# Designing a minibinder against a Barrientosiimonas protein-tyrosine phosphatase

The target is a protein-tyrosine phosphatase from Barrientosiimonas, possibly just one domain of it. Enzymes of this class remove phosphate from tyrosine side chains.

Target sequence: MPTLLFVCEGNVCRSPFAELLARSLVGGSEWQFRSAGLGALAGSAMDPLMAEQLTRRGGDPTGFVARQLTPSLAREADLVVTMQRTQRERVIEDFPARASVTLTLGQLARTLERLPSGEAGPDLAGAIRRHRAGVRPEEDIADPMGKGPEAARACARALDADVRRVVAGLTASRSRSGPA

Starting binder: MEIEELIKLLTGLEAKIERDGNTAYALVKNKKGKYVKLPEGVYEDLVIAKNSKSLESDKEYREAFNEYIQEIVQ

The predicted pose of the binder on its target:
């Protein structure tokens, strides 16, 4: 079962939101969603403001516990997905063997949307590696921590939009009409 | 070390860098003598990896990069 690992800094705002939203959107998918932080607040629950935004969207923050990104987590993931370009660079610096499967969230969404017809087969991670888009600065998702409810709402809207694009790409065939 | 030299060290393949506007692309010479363009961002990834600790002794990185390159080139 392929694994998508979302990565941000603290693993309390952005990457837990992405993990838990993606999990809530995908019923019966073969993909597993996980998250970790580059400088995690290990042991902490999800940020309350982001947890509220997640709950409004049908996700469940119950039982979430922040954790540090480790070599084993990076190695076990089929895709490593960061919230910002600088985080992607830090993952590659720390785990260079994972470079070809390390993307920003926006980069992954665009890559999935441009895959050639018939490439969404059983080796989707391989197809993503072969056709990946370049990074874009405007796709970075800023850290909402400590910036109040308006920052949390804006961050949640941006994550929600991109995560839905990714989930659609992971579960759809571009060559088939009427996918479920 | 130049990126062409790094690719040669990691894969044994001759490489070159070409630019299209502000974007740099890495190309590698396949066994038929033809240069194959690597996906966008591979050049940037190599620049990042070059700045990490010694890559010559990182067997895991060398194996992963070679596997990736073999998948792309024919």
């Amino acid at each position: 079962m392929p694994t998508l690992l979302f990565v941000c800094e603290g693993n309390v705002c952005r990457s837990p939101f992405a993990e838990l939203l993606a999990r809530s959107l995908v019923g019966g998918s073969e993909w597993q969603f996980r998250s970790a932080g580059l400088g995690a607040l290990a042991g902490s629950a999800m940020d309350p403001l982001m947890a509220e935004q997640l709950t409004r969207r049908g996700g469940d923050p119950t039982g979430f516990v922040a954790r540090q990104l480790t070599p084993s987590l990076a190695r076990e993931a089929d895709l490593v997905v960061t919230m910002q370009r600088t985080q992607r660079e830090r993952v590659i610096e720390d785990f260079p063997a994972r470079a070809s499967v390390t993307l920003t969230l926006g980069q992954l969404a665009r890559t999935l949307e441009r895959l050639p017809s018939g490439e969404a087969g059983p080796d989707l991670a391989g197809a993503i590696r072969r056709h990946r888009a370049g990074v874009r600065p405007e796709e970075d998702i800023a850290d909402p921590m400590g910036k109040g409810p308006e920052a949390a709402r804006a961050c949640a809207r941006a994550l929600d939009a991109d995560v839905r694009r990714v989930v659609a790409g992971l579960t759809a065939s571009r060559s088939r009409s009427g996918p479920a | 070390m130049e990126i062409e030299e790094l690719i040669k060290l990691l894969t044994g393949l001759e490489a070159k860098i070409e630019r299209d506007g502000n974007t740099a692309y890495a190309l590698v010479k396949n066994k038929k003598g033809k240069y194959v363009k690597l996906p966008e961002g591979v050049y940037e990834d190599l620049v990042i990896a070059k700045n990490s600790k010694s890559l010559e002794s990182d067997k895991e990185y060398r194996e992963a990069f070679n596997e990736y390159i073999q998948e792309i080139v024919q």

The site has two parts. One runs from target Arg88 to Ser100 and combines acidic Glu89 and Glu93 with nonpolar Ile92, Pro96, Ala97 and Ala99. The other is a basic helix end and loop around Arg129, Arg130 and Arg132. The 74-residue binder meets them mainly with its second and third helices. All mutations are in the binder, and residues numbered 88 or higher belong to the target.

Every structure and binding change here comes from a prediction model's assessment of the interface, and none is measured. Each candidate is built on the running best and compared with it.

## 1. G41E/A64I

With G41E/A64I, computed binding goes down. Glu41 only grazes target Arg132, as the glycine did, and Ile64 rests on Ala97, as the alanine did. The binder shifts, gaining contacts near Pro96 and Ala97 while Pro39 leaves Arg130 and Glu40 leaves Gly134. The larger side chains may fit less well, though either could be responsible. The starting design stays.

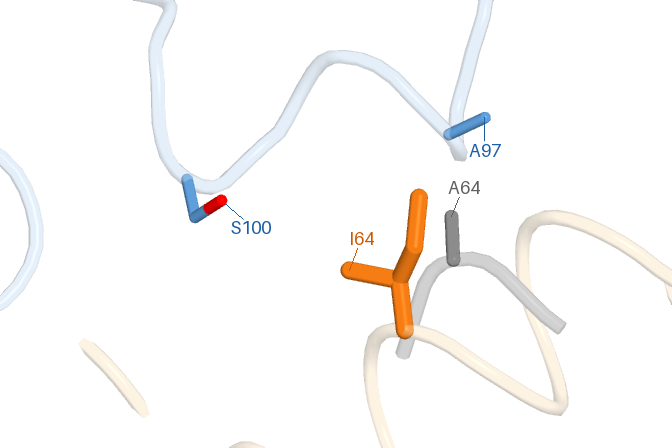
A64I is shown with target Ala97 and Ser100, with the old side chain gray, the new one orange and target residues blue. These views use one predicted model apiece and draw its polar contacts as dashes; some don't hold up in repeat predictions, and the text doesn't count them.

## 2. D45R/E71Q

D45R/E71Q is predicted to destabilize the complex severely, and the model cannot place the binder with confidence. Binder Asp45 formed salt bridges with Arg88 and Arg132, and Glu71 with Arg129 and Arg130. Reversing one charge and removing the other probably undoes the match to these arginines. Both mutations are dropped.

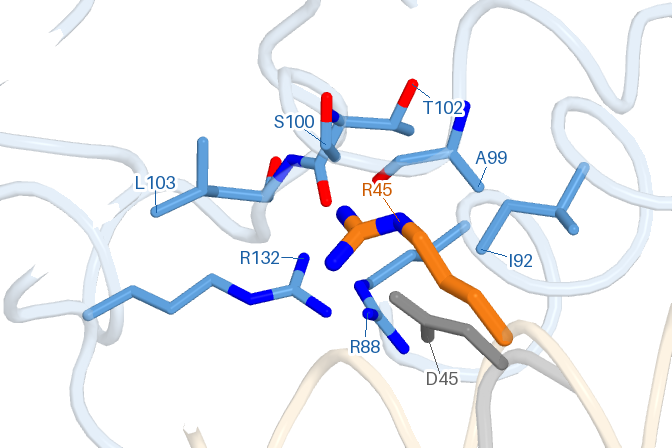
D45R is laid onto the earlier design's pose, near target Arg88 and Arg132.

## 3. S52L/Y61F/Y68L

S52L/Y61F/Y68L comes out ahead in the prediction. Loop residue Leu52 keeps the serine's contact with Glu93 but offers more nonpolar surface. In helix 3, Phe61 lies against Ala99, whereas the tyrosine lay against Pro96. Leu68 gives up the tyrosine's Ser100 contact and its hydrogen bond to the Arg129 backbone, and sits against Arg129 and Arg130.

Binder Gly41 also gains a backbone-to-backbone hydrogen bond with Arg132. A closer overall fit may explain the gain, with no single mutation isolated. All three enter the running best.

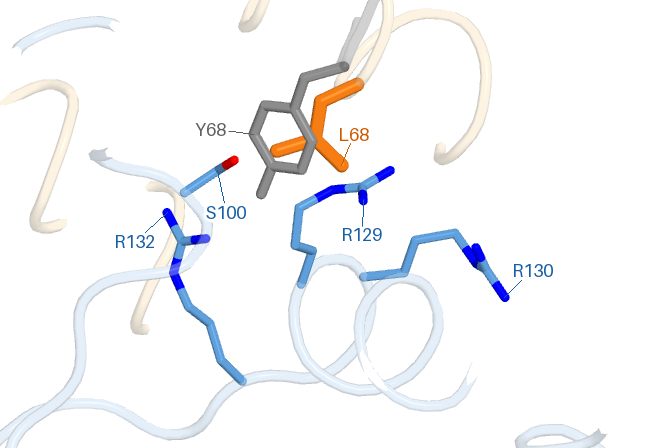
Y68L is shown with target Ser100, Arg129, Arg130 and Arg132.

## 4. P39K

Computed binding falls sharply with P39K. The lysine touches His131 just as the proline did, so the contacts do not explain the drop. One possibility is that a positive charge is unwelcome in a binder loop so close to Arg130 and Arg132. Pro39 stays.

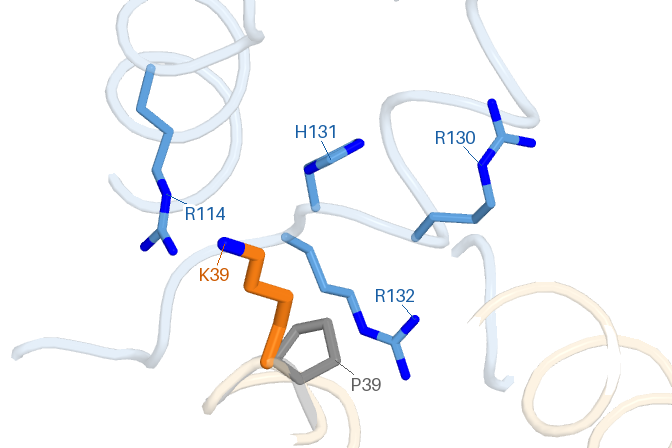
P39K is shown with target Arg114, Arg130, His131 and Arg132.

## 5. L9F/V47K/F61Y

By the model, L9F/V47K/F61Y is much less likely to bind. Positions 9 and 47 have no lasting target contact before or after. Tyr61 keeps Ala99 and adds Pro96, but binder Leu55 and Asp58 lose Pro96, and Phe65 loses Ser100. The tyrosine may displace its neighbors, or the other mutations may disturb the binder's fold. None is kept.

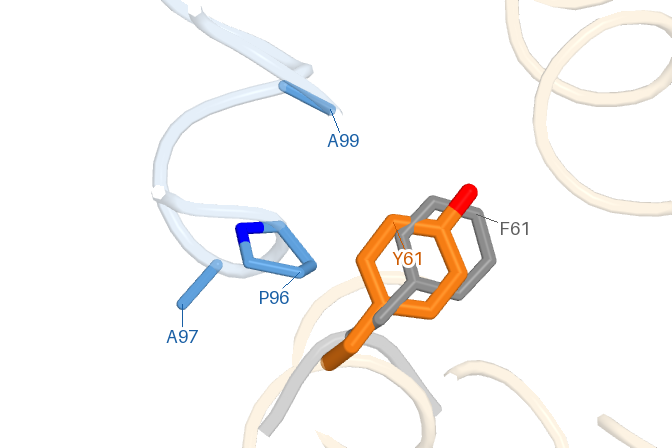
F61Y is shown with target Pro96, Ala97 and Ala99.

## 6. N51R

N51R is predicted to stabilize the complex. Asn51, in helix 2, had no consistent partner on the target, while the longer, positive arginine forms a salt bridge with Glu89. Because this mutation comes alone, the gain belongs to it, probably through that charge pair. Arg51 joins the running best.

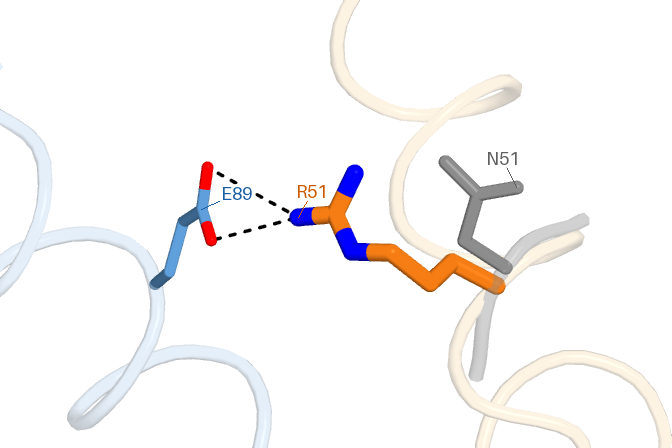
N51R is shown with target Glu89.

## 7. P39N

P39N leaves computed binding about the same. In the running best, Pro39 only brushes Arg130, His131 and Arg132. Asparagine lies against the latter two and hydrogen-bonds to the backbone of Arg129 and Arg130, while binder Leu68 loses Arg130. New hydrogen bonds need not bring a net gain, since polar groups must shed water to form them. The proline is retained.

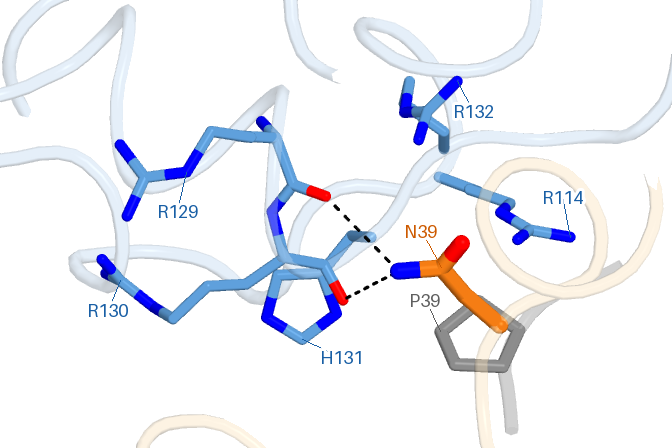
P39N is shown with target Arg114 and Arg129 through Arg132.

## 8. V42L/I72Y

V42L/I72Y comes out far behind in the prediction. Position 42 remains at the fringe of the interface, near Arg132. Tyr72 replaces the isoleucine's nonpolar contact with Arg130 by a hydrogen bond to that residue's backbone. Meanwhile, binder Phe65 loses Ala99 and Ser100, and Leu55 loses Ile92. The added bulk may pry the binder off this patch. Neither mutation is carried forward.

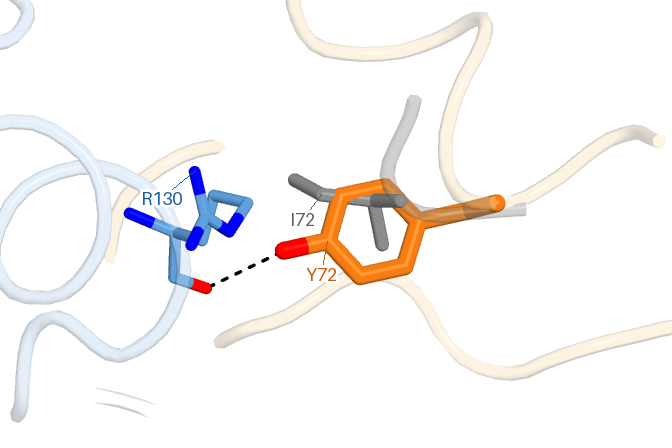
I72Y is shown with target Arg130.

## 9. R51F/D58S

R51F/D58S lowers computed binding. Phe51 cannot form the salt bridge to Glu89 and finds no replacement contact. Binder Ile48 also loses Glu89 and Ile92, and Phe65 loses Ala99. Ser58 still touches Pro96, as the aspartate did, making the lost arginine the likelier cause, in line with candidate 6. The running best is unchanged.

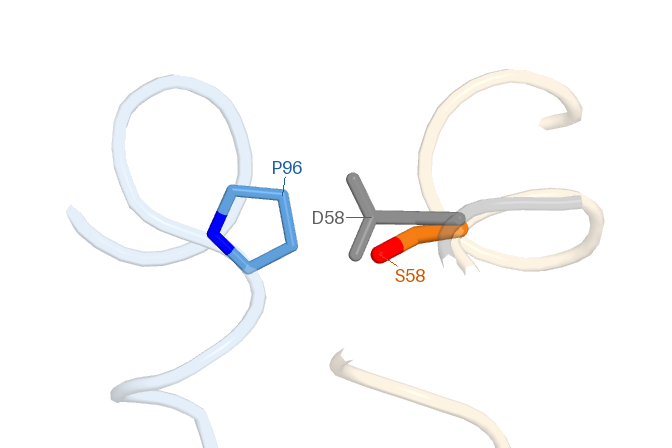
D58S is shown with target Pro96.

## 10. I48L/S54H

I48L/S54H makes the design more likely to bind, by the model. Leu48 in helix 2 touches Glu89 and Ile92, just as the isoleucine did, and loop position 54 stays free of lasting target contacts. The contacts therefore leave the gain unexplained, although leucine generally suits a helix better than isoleucine. Both mutations are adopted.

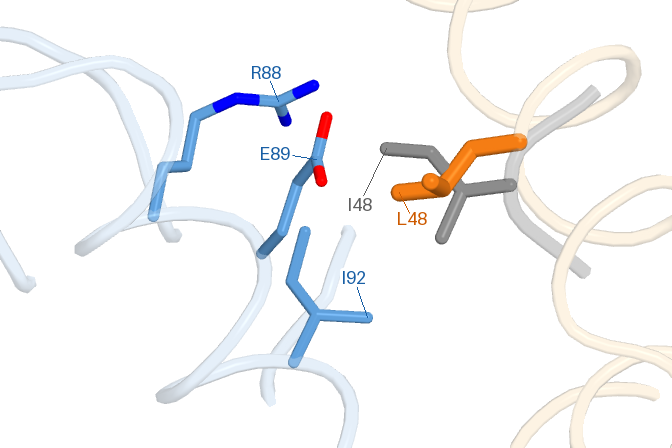
I48L is shown with target Arg88, Glu89 and Ile92.

## 11. L48R/D58P

A large destabilization of the complex is predicted for L48R/D58P. Arg48 forms a salt bridge with Glu89, but loses Ile92 and brings its charge close to Arg88. Binder Arg51 loses its own bridge to Glu89, so the new pair merely replaces an old one. Pro58 leaves Pro96, and Leu52 and Leu55 lose Glu93 and Ile92, respectively. Position 48 seems better served by a nonpolar residue, though the proline may also contribute. Both are discarded.

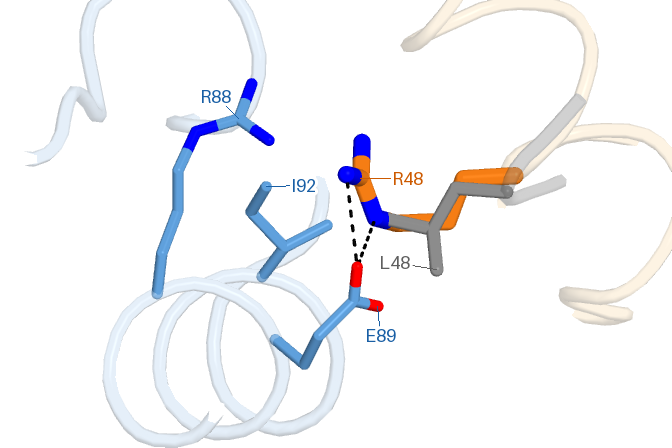
L48R is shown with target Arg88, Glu89 and Ile92.

## 12. P39S/D58F

P39S/D58F comes out behind in the prediction. Ser39 keeps His131 and adds a hydrogen bond to the Arg132 backbone. Phe58, however, loses the aspartate's contact with Pro96. Binder Ser57 picks up Pro96, but Leu55 leaves Ile92 and Pro96, and Glu60 leaves Ala97. Disruption around this loop plausibly outweighs the new bond, and the running best stands.

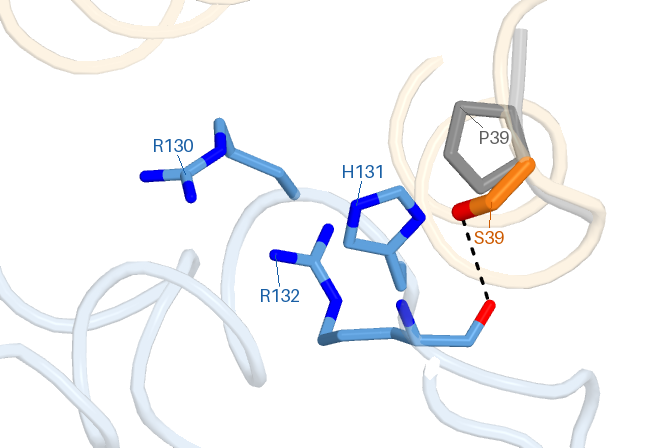
P39S is shown with target Arg130, His131 and Arg132.

## 13. E40K/E44Y/D58R

Computed binding drops steeply for E40K/E44Y/D58R. In the running best, Glu40 forms a salt bridge with Arg136, Glu44 hydrogen-bonds to the Val135 backbone, and both lie against Gly134. Lys40 only skims the target, and Tyr44 touches Val135 without the hydrogen bond. Arg58 keeps Pro96, while Leu48 loses Ile92. Removing three acids and adding two bases probably suits this arginine-rich site poorly. All three are rejected.

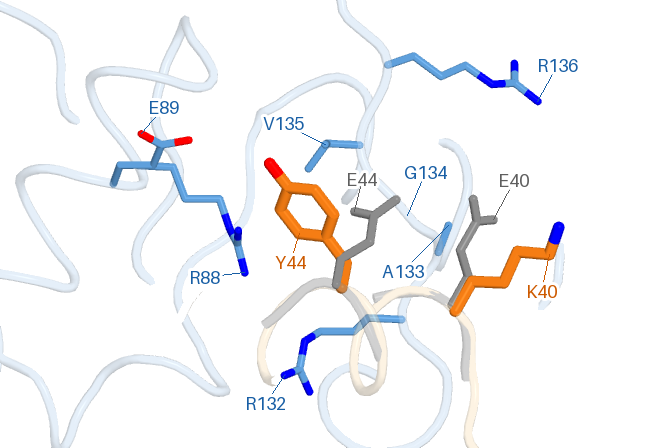
E44Y and E40K are shown with target Arg88, Glu89 and Arg132 through Arg136.

## 14. E40R/L52A

The model rates E40R/L52A far less likely to bind. Arg40 still touches Gly134 but cannot pair with Arg136. The small Ala52 contacts Pro96 in place of Glu93. Binder Arg51 gains a salt bridge with Glu93, yet Pro39, Leu55 and Asp58 each lose a contact. Charge reversal and lost nonpolar surface could both matter. Glu40 and Leu52 remain.

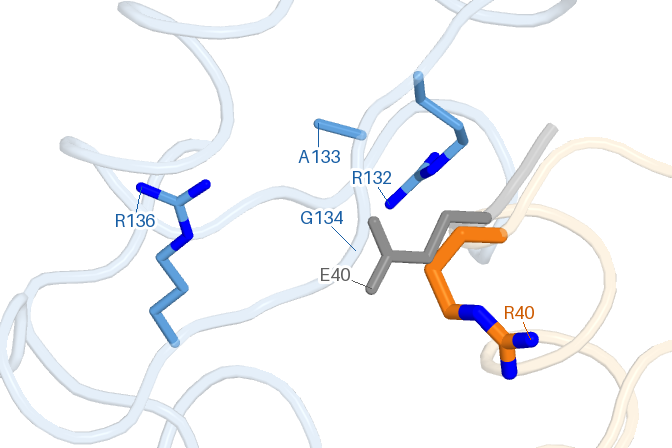
E40R is shown with target Arg132, Ala133, Gly134 and Arg136.

## 15. G41R/L48N

G41R/L48N is predicted to destabilize the complex greatly, leaving no reliable placement for the binder. Gly41 came close enough to Arg132 for their backbones to hydrogen-bond, and an arginine there would add bulk and like charge. Asn48 puts a polar group where leucine covered Ile92. Either could be damaging, and neither is kept.

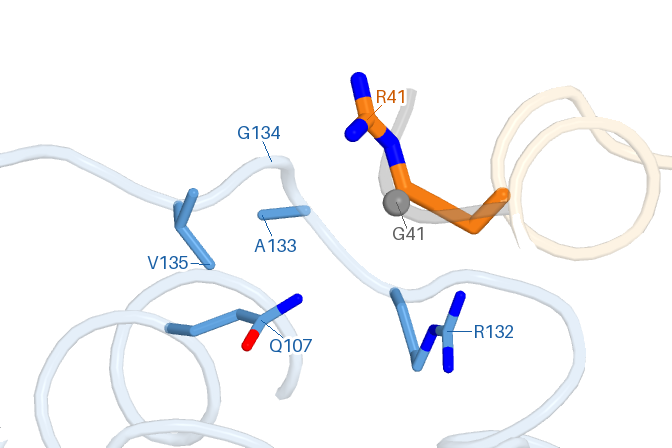
G41R is shown with target Gln107 and Arg132 through Val135.

## 16. V42T/A64T

With V42T/A64T, computed binding goes up. Thr42, like the similarly sized valine, only grazes Arg129 and Arg132. Thr64 lightly touches Ala97 and Ser100, where the alanine no longer had a lasting contact. Binder Glu71 stops lying against Arg130. These small changes do not clearly explain the gain, though modest polar side chains may suit the edge of the interface. Both are carried forward.

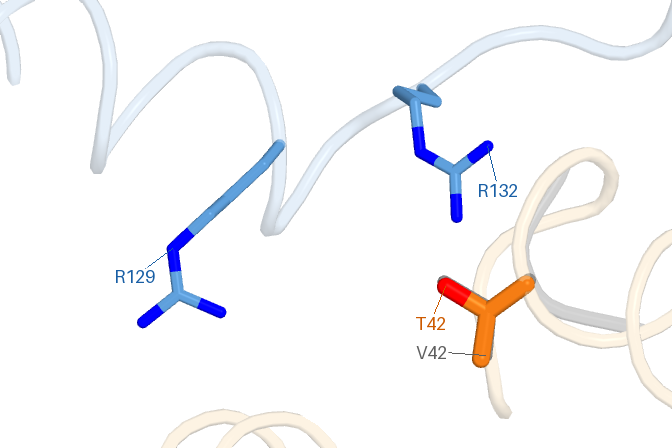
V42T is shown with target Arg129 and Arg132.

## What this target wants from a binder

The best design is candidate 16, carrying V42T/I48L/N51R/S52L/S54H/Y61F/A64T/Y68L. It comes out far ahead of the starting binder in the prediction, with a confidently modelled interface.

Final binder: MEIEELIKLLTGLEAKIERDGNTAYALVKNKKGKYVKLPEGTYEDLVLAKRLKHLESDKEFRETFNELIQEIVQ

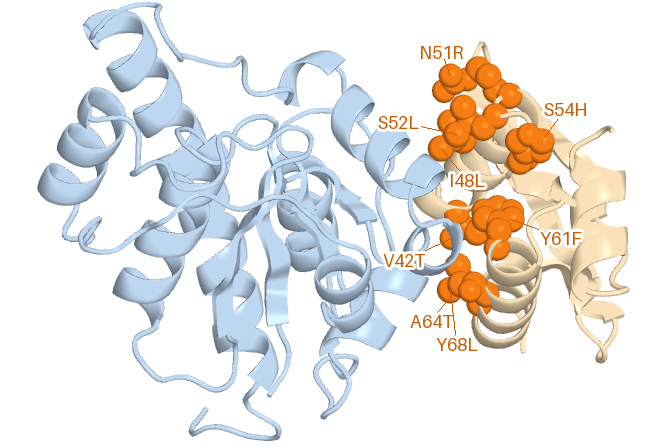
The final complex is shown with the target pale blue, the binder pale orange and the side chains that differ from the start as orange spheres.

The predictions favor charges matched to each part of the site. Binder Asp45 pairs with Arg88 and Arg132, Glu71 with Arg129, and Arg51 with Glu89. Along the target's loop, they favor acidic Glu40 and Glu44, along with Gly41, whose backbone bonds to Arg132.

They also favor nonpolar side chains across the rest of the interface. Leu48, Leu52 and Leu55 cover the stretch from Glu89 to Pro96, Phe61 and Phe65 meet Ala99 and Ser100, and Leu68 and Ile72 lie against the Arg129 and Arg130 pair. Position 39 tolerates proline or asparagine, and threonines suit positions 42 and 64.

The predictions disfavor positive residues at 39, 40, 41 and 45, polar or charged ones at 48, and added bulk at 42 and 72. Apart from Lys39, these warnings rest on combined mutations and are less certain. Avoid, too, buying a new hydrogen bond or salt bridge at the cost of the surrounding nonpolar contacts.